Fitting a nanobody to a DUF2624 domain-containing protein

How do you cover a greasy strip of helix when polar groups crowd its edges? That is the problem at this site on a DUF2624 domain-containing protein. Methionine and isoleucine side chains sit among glutamines, a histidine and an arginine, with a lysine and a tyrosine nearby at the end of the chain. A binder has to bury the hydrocarbon while leaving the polar groups either a partner or access to water.

The target sequence: MENVHPMIQQIVNQRINQVTADELYQQAVQFGIPISKDQAARVAGRVHGKNINLFDSAGQKTLRQILVEELGQNMAERLNRRFEELMAKYQ

The starting nanobody: QVQLQESGGGLVQPGGSLRLSCAASGDFDKIKAVGWYRQAPGHQRELVAVKSKSGSTWYTESVKGRFTISRDNARKMVYLQMNSLKPEDTAVYYCNALRRNPRSPRGRFYDYWGQGTQVTVSS

A model of the two together, with the target as the first chain:
């Protein structure tokens, strides 16, 4: 993650901090990760506007805590792995 | 290859407005993201605004609500509209564009930079 260009980092951070419940649910369906619409809404609500930085350790810890609490450990790790795979295209 | 040239800088009073333009030549349709940096004397260059090809935007906190980045793909132009200018906005502004390297397994970016345009805000 540390080698991602600063402009890309800012766009990713902005998108995650403005994610809607529908966007999160549709992405999970597309990647075969079975979360409910209620779970997506709770995650999106807790993430929105918090200025999470996915490219530093504090932000990663915050997001991981939200995902674990709302989705459980297994689903949180699956979502994180899909994100890492996607970001590898931009390194 | 992409070449960038900024224009539109100048001297303006506090509270005034300027629109910076960045003319691109070459394969602009391959540009994944465009942005503006600025550098004041004695300071490091800082990222000010970003616009991705998909339309997502980001602004550094000190310019939020005052600056707007836009992109015109047909004219190969990037703009920075700067309103409510403050003396702290005084800097050389640089246009920056990222092109993904399609031949790299990891998708490394090529950076393209303009030469800069001076913006001076003084009473």
């Amino acid at each position: 993650m540390e080698n991602v260009h600063p402009m890309i980092q800012q766009i990713v951070n902005q998108r995650i901090n403005q994610v809607t419940a529908d966007e999160l649910y549709q992405q999970a369906v597309q990647f075969g990760i079975p979360i409910s619409k209620d779970q997506a809404a709770r995650v999106a609500g807790r993430v929105h506007g918090k200025n999470i930085n996915l490219f530093d350790s504090a932000g990663q810890k915050t997001l991981r805590q939200i995902l674990v609490e709302e989705l459980g450990q297994n689903m949180a790790e699956r979502l994180n792995r899909r994100f890492e795979e996607l970001m590898a295209k931009y390194q | 290859q992409v070449q960038l040239q900024e224009s539109g800088g100048g001297l303006v009073q506090p509270g005034g407005s300027l629109r910076l333009s960045c003319a691109a030549s070459g394969d602009f349709d391959k540009i994944k993201a465009v942005g503006w940096y600025r550098q004041a004397p004695g300071h490091q260059r800082e990222l000010v605004a970003v616009k991705s090809k998909s339309g997502s935007t980001w602004y550094t906190e000190s310019v939020k609500g005052r600056f707007t980045i836009s992109r015109d793909n047909a004219r190969k132009m990037v703009y920075l509209q700067m309103n409510s200018l403050k003396p702290e906005d005084t800097a050389v502004y640089y246009c920056n564009a990222l092109r993904r390297n399609p031949r790299s397994p990891r998708g490394r970016f090529y950076d393209y930079w303009g030469q800069g345009t001076q913006v001076t805000v003084s009473s």

None of these binders has been made or tested, and every structure and binding effect is a prediction. Numbering runs sequentially along each chain, without an antibody scheme.

At the start, the binder's framework L47, CDR2 residues V50 and S56, and CDR3 residues N96 and L98 cover the target's patch of P6, M7, I8 and I11. Binder W58 and D111 hydrogen bond to target Q10 and H5, respectively, while R100 and F109 reach target K89 and Y90. Each trial makes replacements in the binder and is compared with the baseline, the best design so far.

Under K32L and D111E, the first trial, predicted binding is essentially unaffected. Position 32 in CDR1 makes no lasting contact as lysine or leucine. In CDR3, glutamate keeps aspartate's hydrogen bond to target H5 and also rests against it, so either acid seems to serve. The baseline stays.

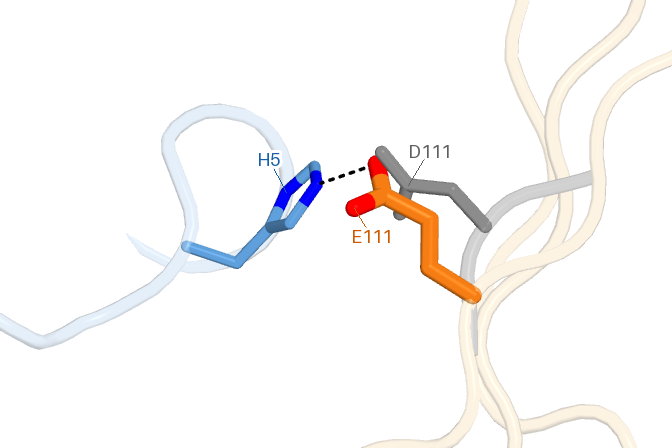
D111E beside target H5, with the old side chain in gray, the new one in orange and target residues in blue. Each close-up shows one of several predicted models, with close polar atoms joined by dashes; a bond that most other predictions lack is treated as absent in the text.

The pair S54E and R100W is binding-neutral in the model. Position 54 in CDR2 stays clear of the target. Tryptophan at 100 trades arginine's hydrogen bond to the target K89 backbone for packing against target Y90, and binder S56 loses target I11. These gains and losses may cancel, and neither replacement is kept.

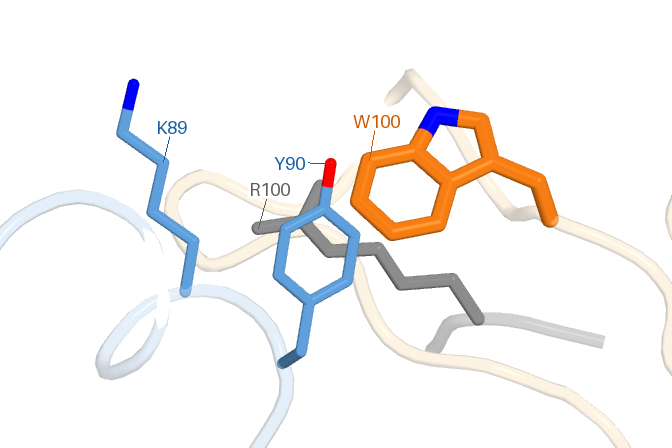
R100W with target K89 and Y90.

For W58D and L98R, predicted affinity falls far below the baseline. The model cannot place this variant reliably, so only the old contacts offer clues. W58 both bonds to and lies against target Q10, while L98 covers target H5, M7 and I8. Putting charges in both places probably removes nonpolar cover and makes burial costly.

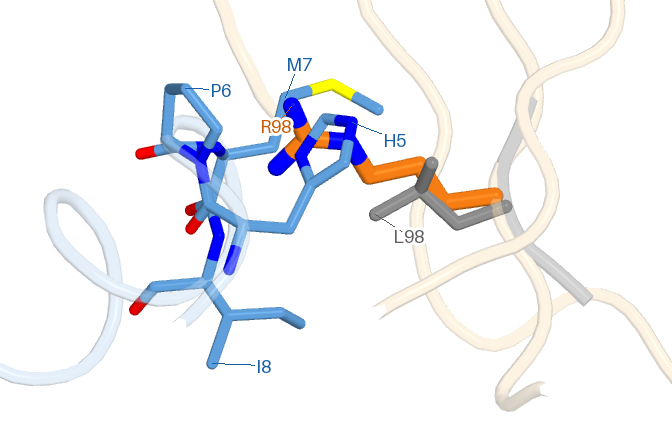
L98R laid onto the earlier design's pose, with target H5, P6, M7 and I8.

With S52A and S54D, the binder may well bind more avidly, and this becomes the baseline. Neither CDR2 position holds a steady contact before or after, so contacts do not explain the predicted gain. Alanine might suit the neighborhood of target I11, and aspartate that of the positive R15, but their effects are not separated.

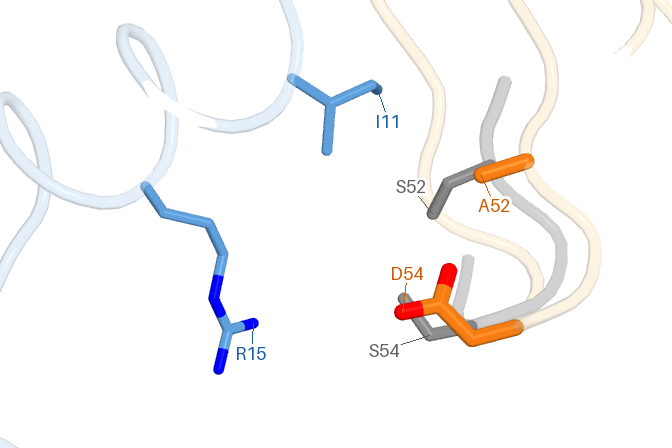
S54D and S52A with target I11 and R15.

Under D54S and F109Y, modelled binding is about the same. The restored serine just grazes target R15, and tyrosine at 109 leans on target Y90 as phenylalanine does. The aspartate thus looks dispensable at this stage, unless the tyrosine masks its loss. The baseline keeps D54 and F109.

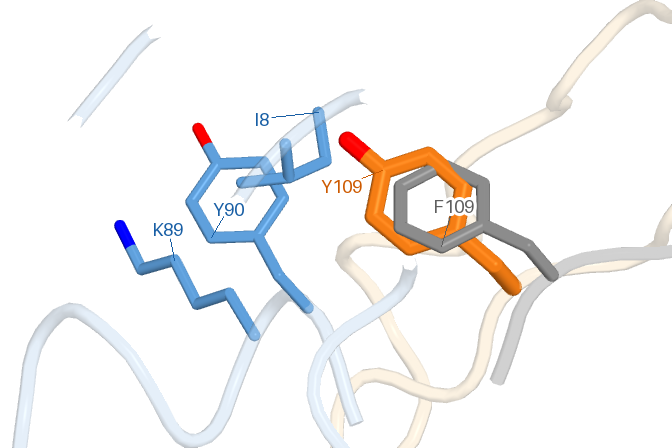
F109Y with target I8, K89 and Y90.

A33V together with F109A is a predicted gain for binding. In CDR1, alanine only brushes target M7, whereas valine settles against both M7 and I8. Alanine at 109 gives up the contact with target Y90. Elsewhere, binder D111 adds packing on target H5, and L98 loses target M7. Better filling of the hydrophobic patch is a plausible cause, though removing the ring could also help. Both replacements enter the baseline.

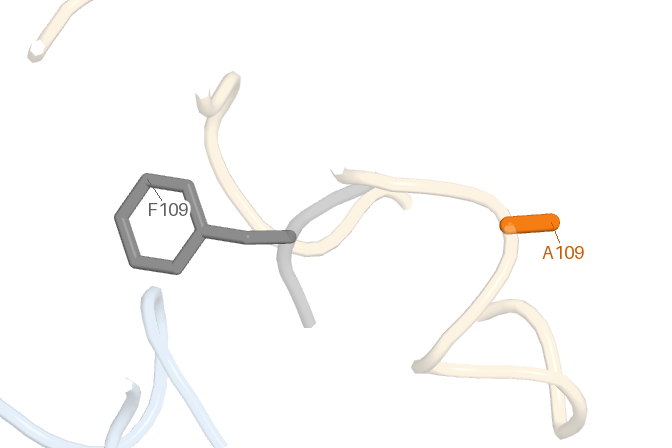
F109A, with the old binder laid onto the new pose and no target residue close enough to draw.

Computed affinity drops steeply with K32L and V50W, and no dependable binding arrangement emerges. In the baseline, K32 skims target Y90 and V50 fits against target M7 and I11. Since K32L was tolerated in the first trial, suspicion falls on the tryptophan, which is probably too large for valine's space.

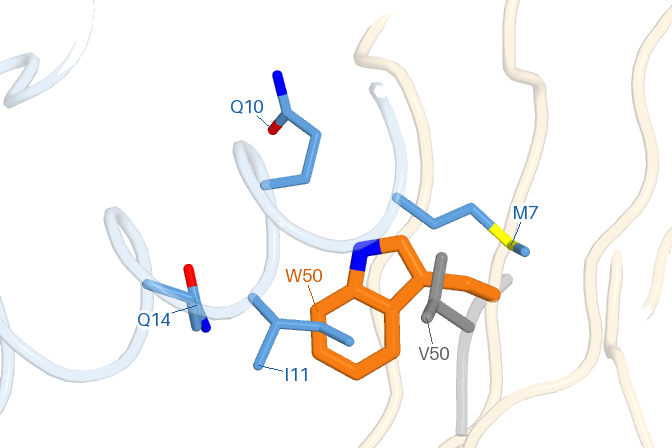
V50W with target M7, Q10, I11 and Q14.

With V50L, S56I and L98H, the binder is expected to bind far less avidly, and its position on the target becomes uncertain. All three original residues touch the hydrophobic patch: V50 at target M7 and I11, S56 at I11, and L98 at I8 and neighboring H5. Two larger side chains and a polar ring may spoil that fit, but no single cause stands out.

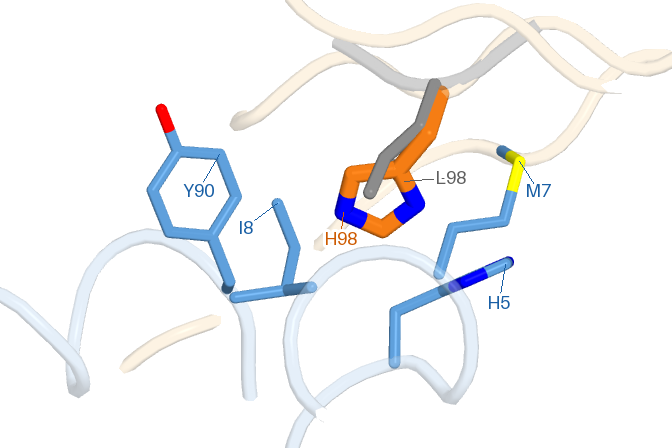
L98H laid onto the earlier design's pose, with target H5, M7, I8 and Y90.

Under K32G, G35L and S56W, predicted binding is much worse, again without a trustworthy structure. G35 in CDR1 already grazes target M7 despite having no side chain, and little S56 reaches target I11. Leucine and tryptophan could crowd the helix away, while glycine at 32 removes a light touch on target Y90 and may loosen the loop.

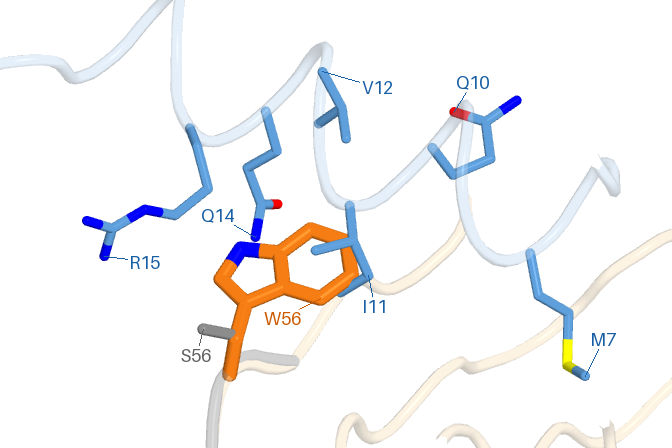
S56W laid onto the earlier design's pose, with target M7, Q10, I11, V12, Q14 and R15.

G35T plus N101R is a large predicted loss, leaving the complex ill defined. In the baseline, CDR3's N101 lies against target K89, pairs with it backbone to backbone, and hydrogen bonds to the target Q91 backbone. Arginine could disturb this arrangement and brings positive charge toward a lysine. Threonine, meanwhile, adds bulk beside target M7.

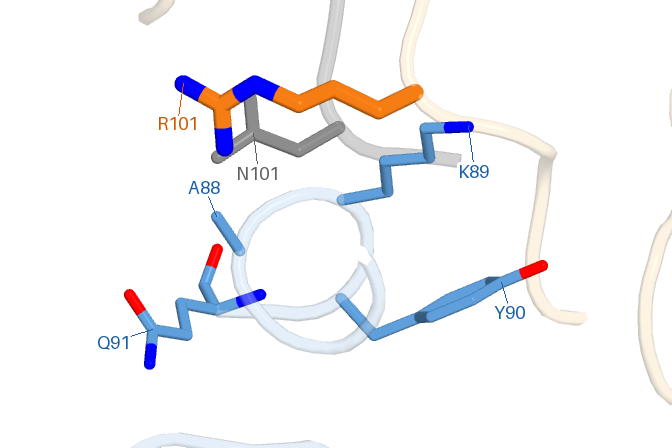
N101R laid onto the earlier design's pose, with target A88, K89, Y90 and Q91.

The affinity forecast for L98R and N101Y is a sharp decline, with no reliable placement to inspect. Arginine puts a charge where leucine covers target H5 and I8, and tyrosine puts a large ring where asparagine fits against target K89. Either could account for the result.

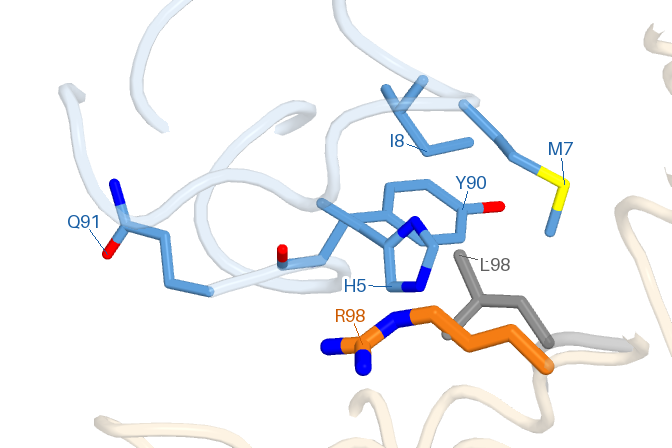
L98R laid onto the earlier design's pose, with target H5, M7, I8, Y90 and Q91.

With K32R, V50I and L98F, the binder is predicted to bind less avidly, although several contacts are added. Arginine turns lysine's glancing touch on target Y90 into packing and bonds to the target K89 backbone. Isoleucine adds target Q10 to valine's M7 and I11, and phenylalanine keeps leucine's H5 and I8. Binder R100 gains target Q91, but N96 loses target M7 and D111 its packing on target H5. The extra bulk may shift the fit unfavorably, so the baseline stands.

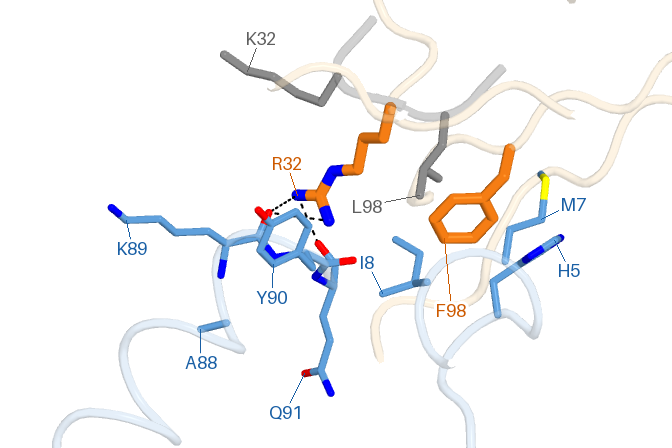
L98F and K32R with target H5, M7, I8, A88, K89, Y90 and Q91.

Under K32D, S56T and S104A, predicted binding is far better. Aspartate packs against target Y90, which lysine only skims, and removes a positive charge near target K89. Threonine extends serine's contact with target I11 to Q14 and R15. In CDR3, alanine meets target A88 and K89, where serine had no lasting contact.

The surroundings adjust too. Binder L47 gains target P6, A52 gains target I11, and A109 forms a backbone hydrogen bond with target Q91, while W58 loses target Q14 and D111 its packing on target H5. Modest changes seem to seat the binder better across the site. The credit cannot be divided, and all three join the baseline.

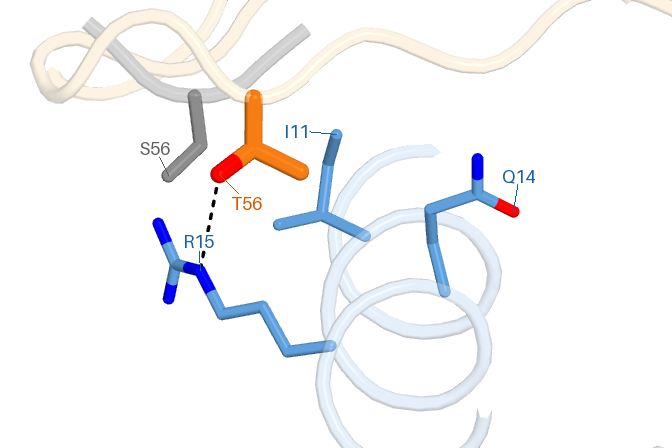
S56T with target I11, Q14 and R15.

The combination of D54Q and D111Y is a loss for modelled binding. In the current baseline, D54 forms a salt bridge with target R15, and neutral glutamine loses contact altogether. Tyrosine at 111 exchanges the hydrogen bond to target H5 for packing on H5 and M7, while binder L98 picks up target Y90. The added packing apparently cannot repay the lost polar interactions.

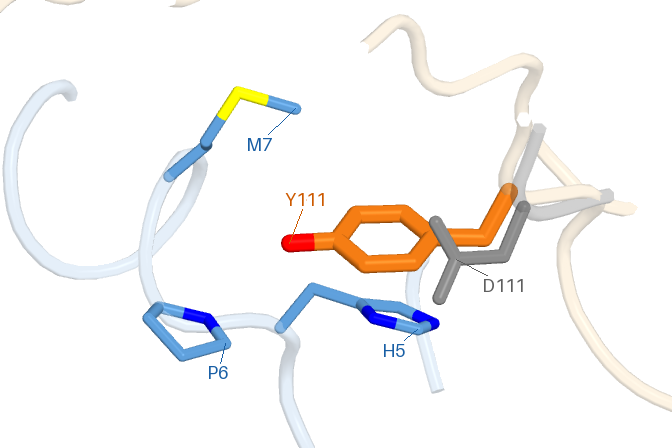
D111Y with target H5, P6 and M7.

Predicted affinity with W58L and D111E is far below the baseline. Leucine touches target Q10, I11 and Q14 but cannot make tryptophan's hydrogen bond to Q10. Glutamate still bonds to target H5 and adds packing there. Binder V33 and Y37 gain target I11 and M7, respectively, while L47 loses target P6 and T56 loses target Q14. Because D111E was tolerated earlier, the missing tryptophan is the likelier cause.

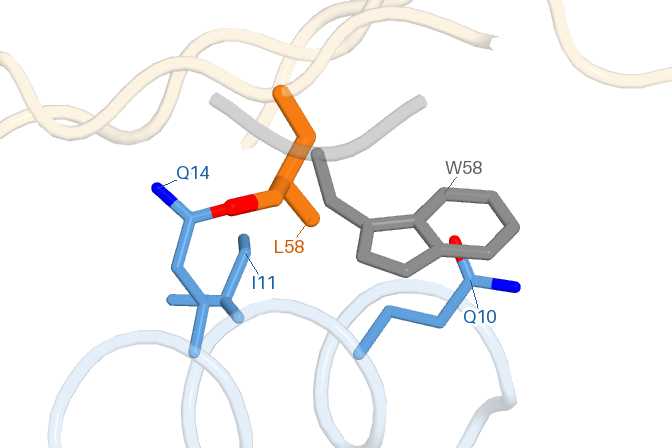
W58L with target Q10, I11 and Q14.

With G35K, T57S and N101R, the model expects much weaker binding and finds no convincing arrangement. Lysine brings bulk and charge beside target M7, and arginine again displaces the asparagine that lies against target K89. In CDR2, T57 bonds to target Q14 through its backbone, which serine could also do, making it the least suspect replacement.

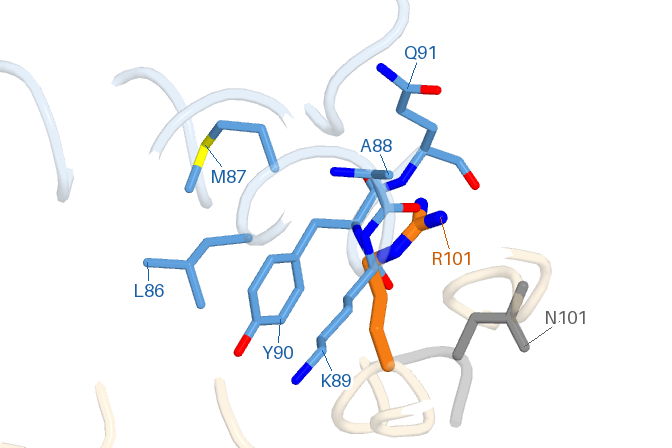
N101R laid onto the earlier design's pose, with target L86, M87, A88, K89, Y90 and Q91.

Under N101D and A109F, computed binding is much worse. Aspartate loses asparagine's packing and backbone bond with target K89, despite carrying the opposite charge to lysine. Phenylalanine keeps alanine's present contact with target Y90 but loses the backbone bond to target Q91. Binder Y37 and L98 gain target M7, yet D32, V33 and R100 lose their packing on target Y90, I8 and K89, respectively. The grip on the target's tail appears to loosen, through either replacement or both.

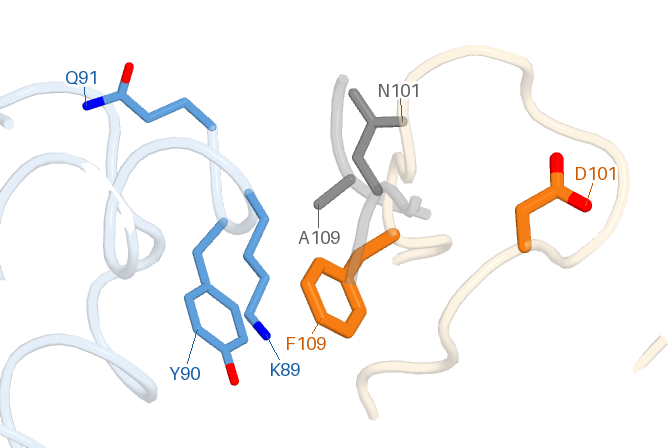
A109F and N101D with target K89, Y90 and Q91.

The best design overall comes from the thirteenth trial and carries K32D, A33V, S52A, S54D, S56T, S104A and F109A. Its interface is modelled with confidence, and it is predicted to bind far better than the starting nanobody.

Its sequence: QVQLQESGGGLVQPGGSLRLSCAASGDFDKIDVVGWYRQAPGHQRELVAVKAKDGTTWYTESVKGRFTISRDNARKMVYLQMNSLKPEDTAVYYCNALRRNPRAPRGRAYDYWGQGTQVTVSS

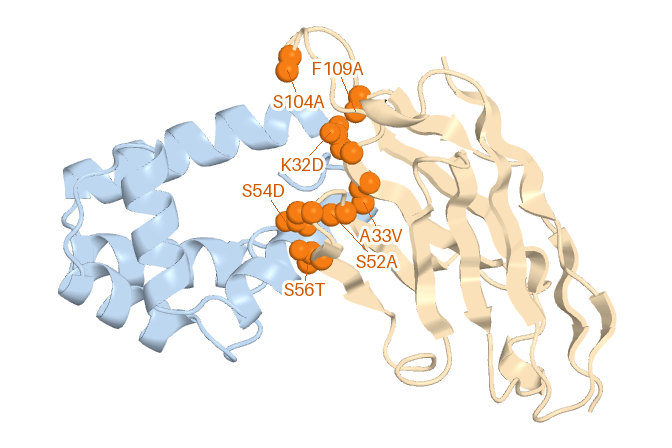
The whole final complex, with the target in pale blue, the binder in pale orange and side chains that differ from the start as orange spheres.

The predictions favor covering the target's P6, M7, I8 and I11 with small to medium nonpolar side chains: binder V33, L47, V50, A52 and L98. Around that core they favor specific polar partners, with binder W58 bonding to target Q10, D54 pairing with target R15, and N96 and an acid at 111 bonding to target H5. Compact T56 spans target I11, Q14 and R15, beside the T57 backbone bond to Q14.

At the target's tail, the preference is for a close approach. Binder N101 and A109 make backbone bonds with target K89 and Q91, A104 rests on target A88 and K89, and D32 on target Y90. Binder R100 also packs here, though its charge sits close to that of target K89.

The changes to avoid are adding a side chain at binder position 35, enlarging V50, putting large groups at 56, and replacing W58, L98 or N101. Every variant containing one of these is predicted to bind worse, although each also carries other replacements. On this site, the predictions favor a close fit that preserves hydrogen bonds over simply adding bulk.